Scientist: The target is a bacterial 6-carboxy-5,6,7,8-tetrahydropterin synthase: MTASTGERELVTIELYKEAMKFSAGHFTIFSADRRERMHGHNFAVQVSITGEPDDNGMMGDYGQFKRIVSGLCAGLDEWFLLPGRSPHLKLRDDGECVYAEFAGRTLPFLRSEVQVLPIRNITVEELARYLCARLVDDGQVLAVAPIHALTVKVSSGPGQLGAASWRRGA

The starting binder is a nanobody: QVQLVESGGGLVQPRGSLRLSCAASGFIYLINLVSWYRQAPGKEREMVSTIVSRNGKTNYSDSVKGRFTISRDNAKNTVYLHMNSLKPEDTAVYYCNAFIPVSSPWGQGTQVTVSS

Structure prediction before any mutation:
Amino acid sequence: MTASTGERELVTIELYKEAMKFSAGHFTIFSADRRERMHGHNFAVQVSITGEPDDNGMMGDYGQFKRIVSGLCAGLDEWFLLPGRSPHLKLRDDGECVYAEFAGRTLPFLRSEVQVLPIRNITVEELARYLCARLVDDGQVLAVAPIHALTVKVSSGPGQLGAASWRRGA
Amino acid sequence: QVQLVESGGGLVQPRGSLRLSCAASGFIYLINLVSWYRQAPGKEREMVSTIVSRNGKTNYSDSVKGRFTISRDNAKNTVYLHMNSLKPEDTAVYYCNAFIPVSSPWGQGTQVTVSS
Repeated sequence: MTASTGERELVTIELYKEAMKFSAGHFTIFSADRRERMHGHNFAVQVSITGEPDDNGMMGDYGQFKRIVSGLCAGLDEWFLLPGRSPHLKLRDDGECVYAEFAGRTLPFLRSEVQVLPIRNITVEELARYLCARLVDDGQVLAVAPIHALTVKVSSGPGQLGAASWRRGA
Repeated sequence: QVQLVESGGGLVQPRGSLRLSCAASGFIYLINLVSWYRQAPGKEREMVSTIVSRNGKTNYSDSVKGRFTISRDNAKNTVYLHMNSLKPEDTAVYYCNAFIPVSSPWGQGTQVTVSS
């Protein structure tokens, strides 16, 4: 630990807990005419936080941060997720159902079963970007700690991990 | 659009009780999660409790477990925070927050003051 003139000491903590998970249905869209069939994953979330420790060598209240992330995960749990920004999926909402049109065919979903996320595809990389933005832009994480950077990682199982980062001032 | 309005704050004696309300209006079907936060003067805002809209699962910070209870009245589109065994350190502005796919709106807050 050493700082040059004008530099600050930065440390990183990694958080991964049982409650940082959500089970959701989805399908990946590959092109205008090809997509997966509907299925689901247990998505796991891991977060790394970079910031300045206080005079006691702590980055703030770990428990608060874990509760915030786990809360967002709980809010996505047991939903079917649809990509509201997909160039290949047309969505219509009639007050009772959301209708998802792909390649000229339509899937109806009860509104109580589906979440439309403002992302292009329900992939681990897009979910990581979404969660990272929600943690930062809504002020939830920044309200409880003076962090400099945040990385969110999302997996849908062994062997694949999508990641997205935010940095203060970037 | 979703709007949240908190109410029920006030001055209370130590060991007293209060019930806070978070009334939601607008496109309330978009709300996935409601959280109570609080912010004491000169301190960071902290999460107090959450309730998941779909299944009613709750979570509490360690500082309030056993003393506070979060609940929901679906007929009134209102989330409550039942605060018991209040302490001077519970003095804060209490905020309601909703998780929606595109945003996380906040209420304007309600002051709780526990006399010392």

Numbering each chain sequentially, without an antibody scheme, how does it sit?

Colleague: Its CDR3 lays F99 against target L72, G75, L76, Y130 and R134. CDR1 meets target G71, G75, R111 and Q115, while CDR2 reaches target A74, D77 and E78. The framework contributes too, including R45 and M47. All structures and binding changes here come from a model's assessment of each interface, not from measurement.

Scientist: What does R54K+P101R do to the binder?

Colleague: Binder R54 forms salt bridges with target D77 and E78, and the P101 backbone hydrogen-bonds to target Y130. The pair is predicted to be very damaging. No reliable pose emerges, so contacts cannot show which swap is responsible.

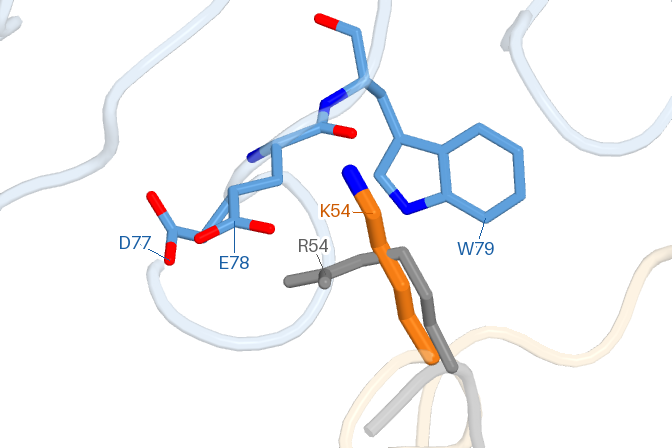
R54K laid onto the earlier pose near target D77, E78 and W79, with the old side chain gray, the new one orange and target residues blue. Dashes in these pictures mark polar contacts in a single prediction; only those that persist from model to model count as bonds in the text.

Scientist: And I28T+L30E, in CDR1?

Colleague: Neither original residue touches the target steadily. The predicted effect is positive, and this variant becomes the running best. The new residues make no steady contact either, leaving the gain unexplained, though polar side chains may suit these positions better.

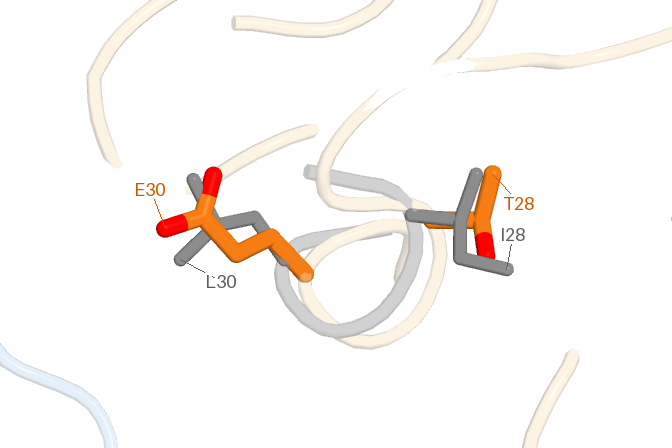
I28T+L30E, with no target residue near enough to draw.

Scientist: With those carried forward, what about Y29F?

Colleague: Binder Y29 rests against target R111. Predicted affinity is much lower. Phenylalanine only grazes that arginine, and binder N32, V102 and W106 lose contacts elsewhere. Only a hydroxyl is removed, so it may help position the loop.

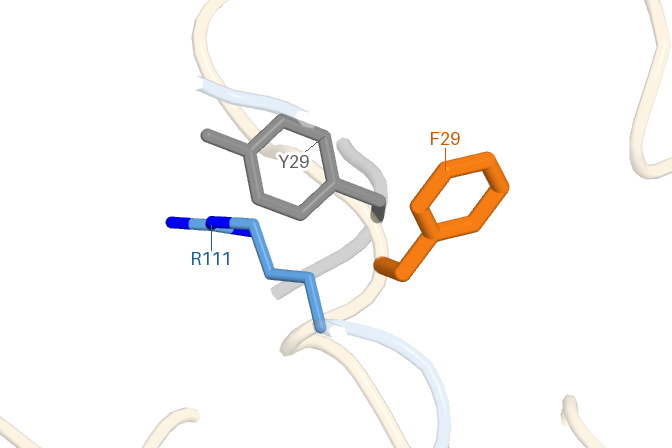
Y29F beside target R111.

Scientist: How does I100T+V102E fare in CDR3?

Colleague: The binder's I100 backbone hydrogen-bonds to target R134, and V102 leans on target P118. The pair is predicted to be beneficial and joins the running best. Both contacts persist, so they don't explain the gain. Glutamate might complement nearby target R85, but neither swap is isolated.

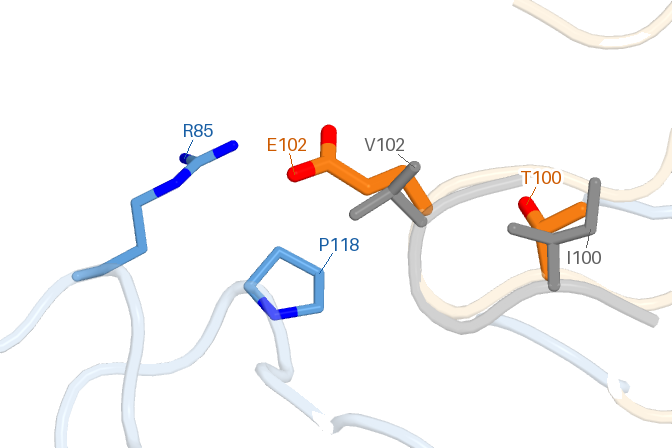
I100T+V102E with target R85 and P118.

Scientist: What happens with L33F?

Colleague: Binder L33 sits against G71 in a target helix. The modelled interaction gets weaker. The ring also reaches target L72, and binder R54 gains contact with target E78, but binder S104 loses its hydrogen bond to target D138. The extra bulk may shift the nanobody's seating.

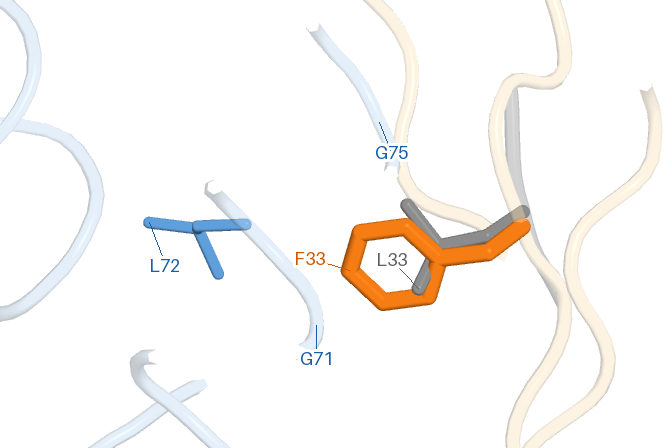
L33F with target G71, L72 and G75.

Scientist: And Y29D+P101L?

Colleague: Binder Y29 contacts target R111, while P101 now touches target Q115 and bonds through its backbone to target Y130 and R134. The predicted effect is strongly negative. Aspartate forms a salt bridge with target R111, but the bond to target Y130 goes, as does binder Y37's bond to target Q140. Losing either the aromatic ring or proline's rigidity could outweigh the new charge pair.

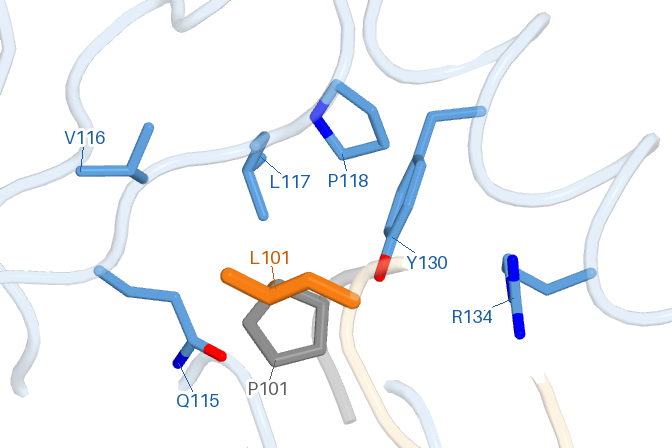
P101L among target Q115, P118, Y130 and R134.

Scientist: What about E102V+S104F?

Colleague: Binder E102 lies against target P118, and S104 hydrogen-bonds to target R134 and D138. This variant is predicted to be highly deleterious. Its pose is too uncertain to read. Removing the glutamate's charge or the serine's hydroxyl might be responsible.

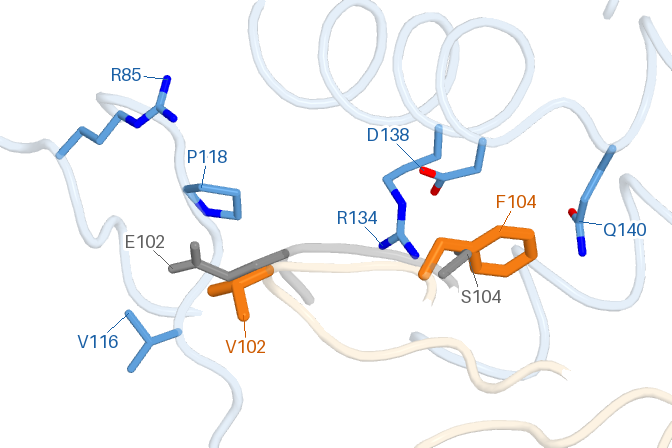
E102V+S104F near target R85, P118, R134 and D138.

Scientist: What comes of F99L+T100I?

Colleague: Binder F99 presses on target L72 and R134, and the T100 backbone bonds to that arginine. The modelled interaction gets much weaker. Leucine keeps both partners, but isoleucine merely brushes target Y130, and binder positions 100, 101 and 103 lose their backbone bonds to target R134. The smaller side chain at 99 may seat the loop poorly, although the reversal at 100 could contribute.

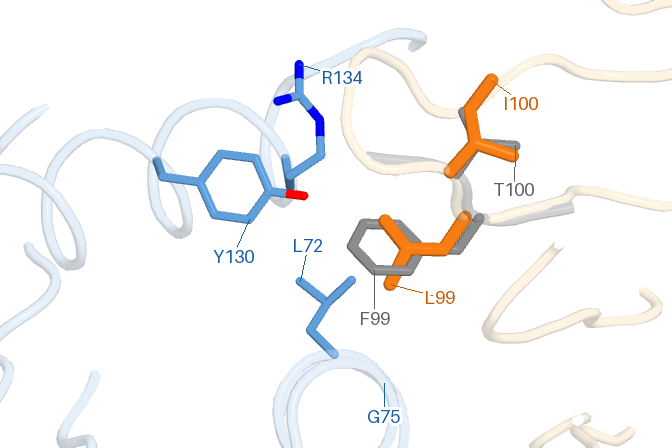
F99L+T100I with target L72, G75, Y130 and R134.

Scientist: And F99G+S103R?

Colleague: Binder F99 has that same packing, and the S103 backbone bonds to target R134. Predicted affinity is far lower. There is no dependable pose to inspect. Glycine removes the ring and arginine adds positive charge near a target arginine, so either could plausibly hurt.

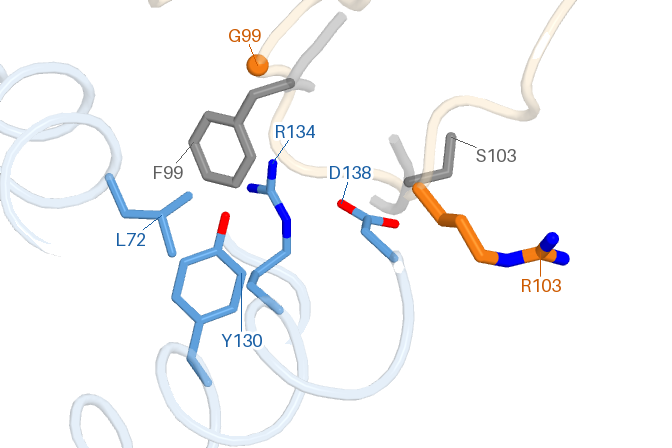
F99G+S103R near target L72, Y130, R134 and D138.

Scientist: How about N32S+R54K?

Colleague: Binder N32 hydrogen-bonds to target Q115 and the G75 backbone. Binder R54 now rests on target W79 and bonds to the backbone of target S112. The pair is predicted to be deleterious. Serine keeps the asparagine's bonds and adds target W79, whereas lysine trades the arginine's contacts for target E78. That hints at the lysine as the cause, without isolating it.

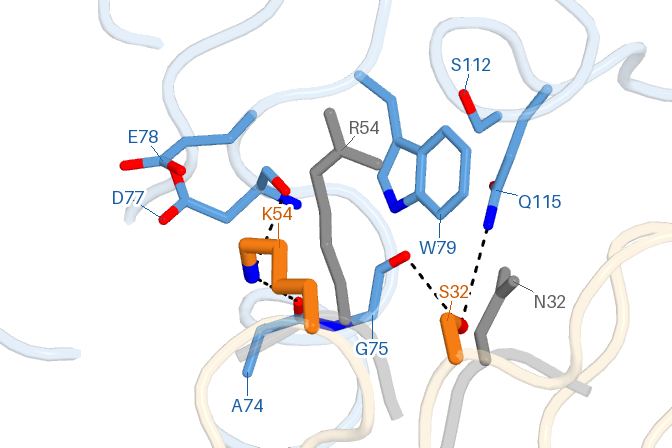
N32S+R54K with target G75, E78, W79, S112 and Q115.

Scientist: What does V52L+P101A do?

Colleague: Binder V52 touches target A74, and P101 engages target Q115, Y130 and R134. The predicted effect is sharply negative. The model cannot place this variant with confidence. Leucine may crowd the helix, or alanine may loosen CDR3.

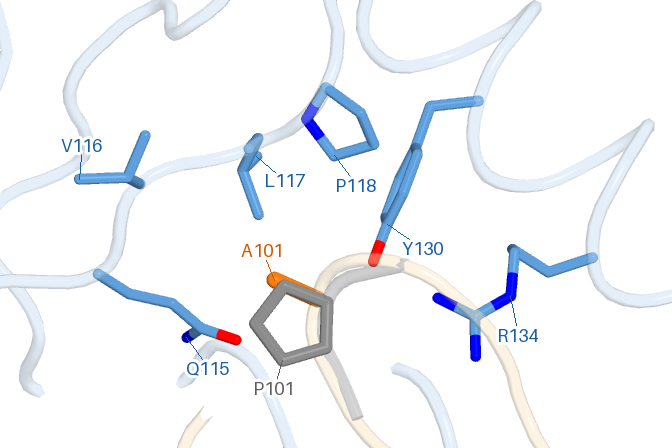
P101A with target Q115, P118, Y130 and R134.

Scientist: And E102Q+S104W?

Colleague: Binder E102 contacts target P118, and S104 bonds to target R134 and D138. This is predicted to be about neutral, so the running best stays. Glutamine keeps the contact and bonds to the backbone of target V116. Tryptophan spreads over target L72, R134, D138 and Q140, but binder T100 and S103 lose their backbone bonds to target R134. Gains and losses may cancel.

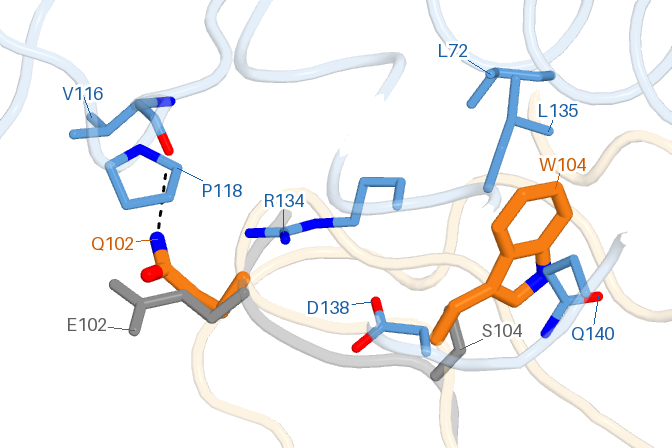
E102Q+S104W among target L72, V116, P118, R134, D138 and Q140.

Scientist: What about T100P+P101I?

Colleague: Both original residues bond through their backbones to target R134, and P101 also meets target Q115 and Y130. The variant is predicted to be severely damaging. Isoleucine keeps the backbone bonds at 101, but the new proline trades its position's bond for contact with target Q115. Binder S103 and S104 lose hydrogen bonds too. Moving the proline probably reshapes the loop.

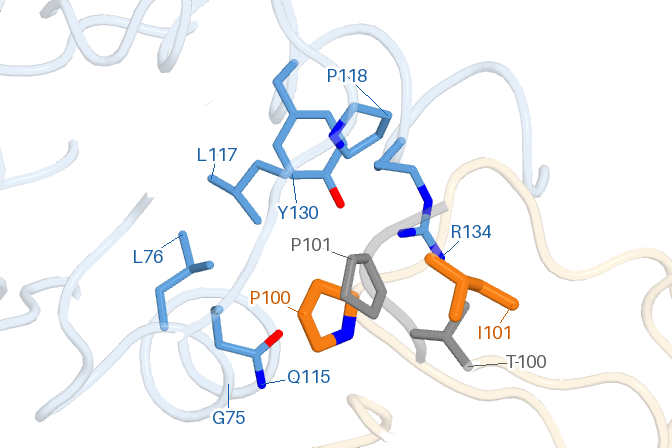
T100P+P101I near target Q115, Y130 and R134.

Scientist: How does N32L fare?

Colleague: Binder N32 hydrogen-bonds to target G75 and Q115. The swap is predicted to be advantageous and enters the running best. Leucine nestles against target G75, W79 and Q115, although binder Y37, P101 and E102 lose contacts. Nonpolar packing beside the tryptophan seems worth more here than hydrogen bonds, which water can also supply.

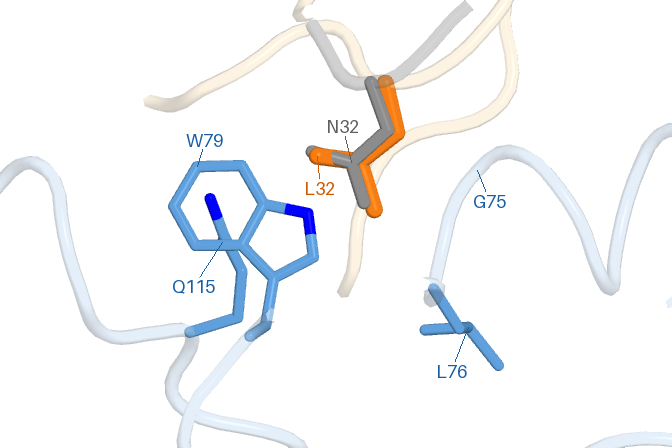
N32L with target G75, L76, W79 and Q115.

Scientist: From there, what about L32D?

Colleague: Binder L32 covers target G75, W79 and Q115. The modelled interaction gets far weaker. No trustworthy pose results, but burying a charge against this patch is probably costly.

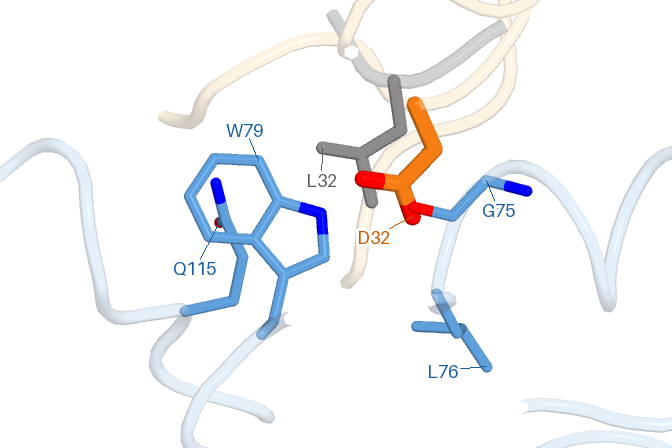
L32D laid onto the earlier pose beside target G75, L76, W79 and Q115.

Scientist: And V52T+T100S?

Colleague: Binder V52 touches target A74, and the T100 backbone bonds to target R134. Predicted affinity is lower. Both contacts survive, while binder E102 regains target P118 and binder M47 loses packing against target Q64. These changes don't clearly explain the result. Added polarity at 52 or lost branching at 100 might matter.

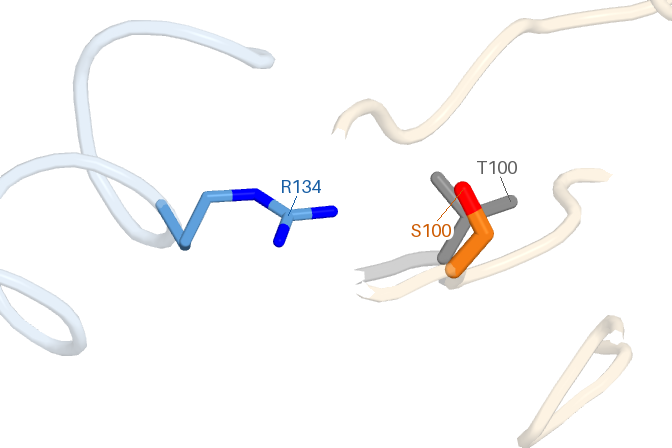
T100S beside target R134.

Scientist: Which design is best overall?

Colleague: The one carrying I28T+L30E+N32L+I100T+V102E, with a confidently modelled interface and predicted binding far stronger than at the start: QVQLVESGGGLVQPRGSLRLSCAASGFTYEILLVSWYRQAPGKEREMVSTIVSRNGKTNYSDSVKGRFTISRDNAKNTVYLHMNSLKPEDTAVYYCNAFTPESSPWGQGTQVTVSS

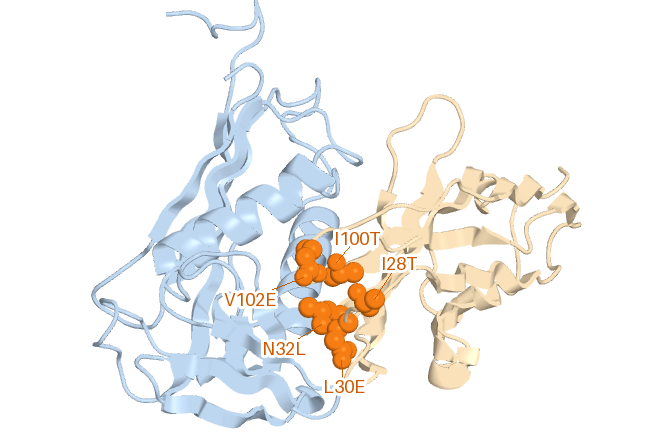
The final complex, with the target pale blue, the binder pale orange and side chains that differ from the start as orange spheres.

Scientist: So what does this target want from a binder?

Colleague: The predictions favor a CDR3 that sets aromatic F99 against target L72, L76, Y130 and R134, and offers that arginine backbone bonds from binder T100, P101 and S103. Every variant replacing F99 or P101 is predicted to fare much worse, though each carries another swap. Polar residues appear to suit binder position 102, and serine at 104 reaches target R134 and D138, with tryptophan tolerated alongside E102Q.

In CDR1, single swaps favor tyrosine over phenylalanine at 29, nonpolar leucine at 32 beside target W79, and leucine over phenylalanine at 33. Binder T28 and E30 are favored as a pair, and paired swaps tentatively support keeping V52 and R54. Framework R45, M47 and W106 also contact the target but are untested. The predictions argue against aspartate at 32, against moving the CDR3 proline, and against assuming that an added contact helps when others are lost.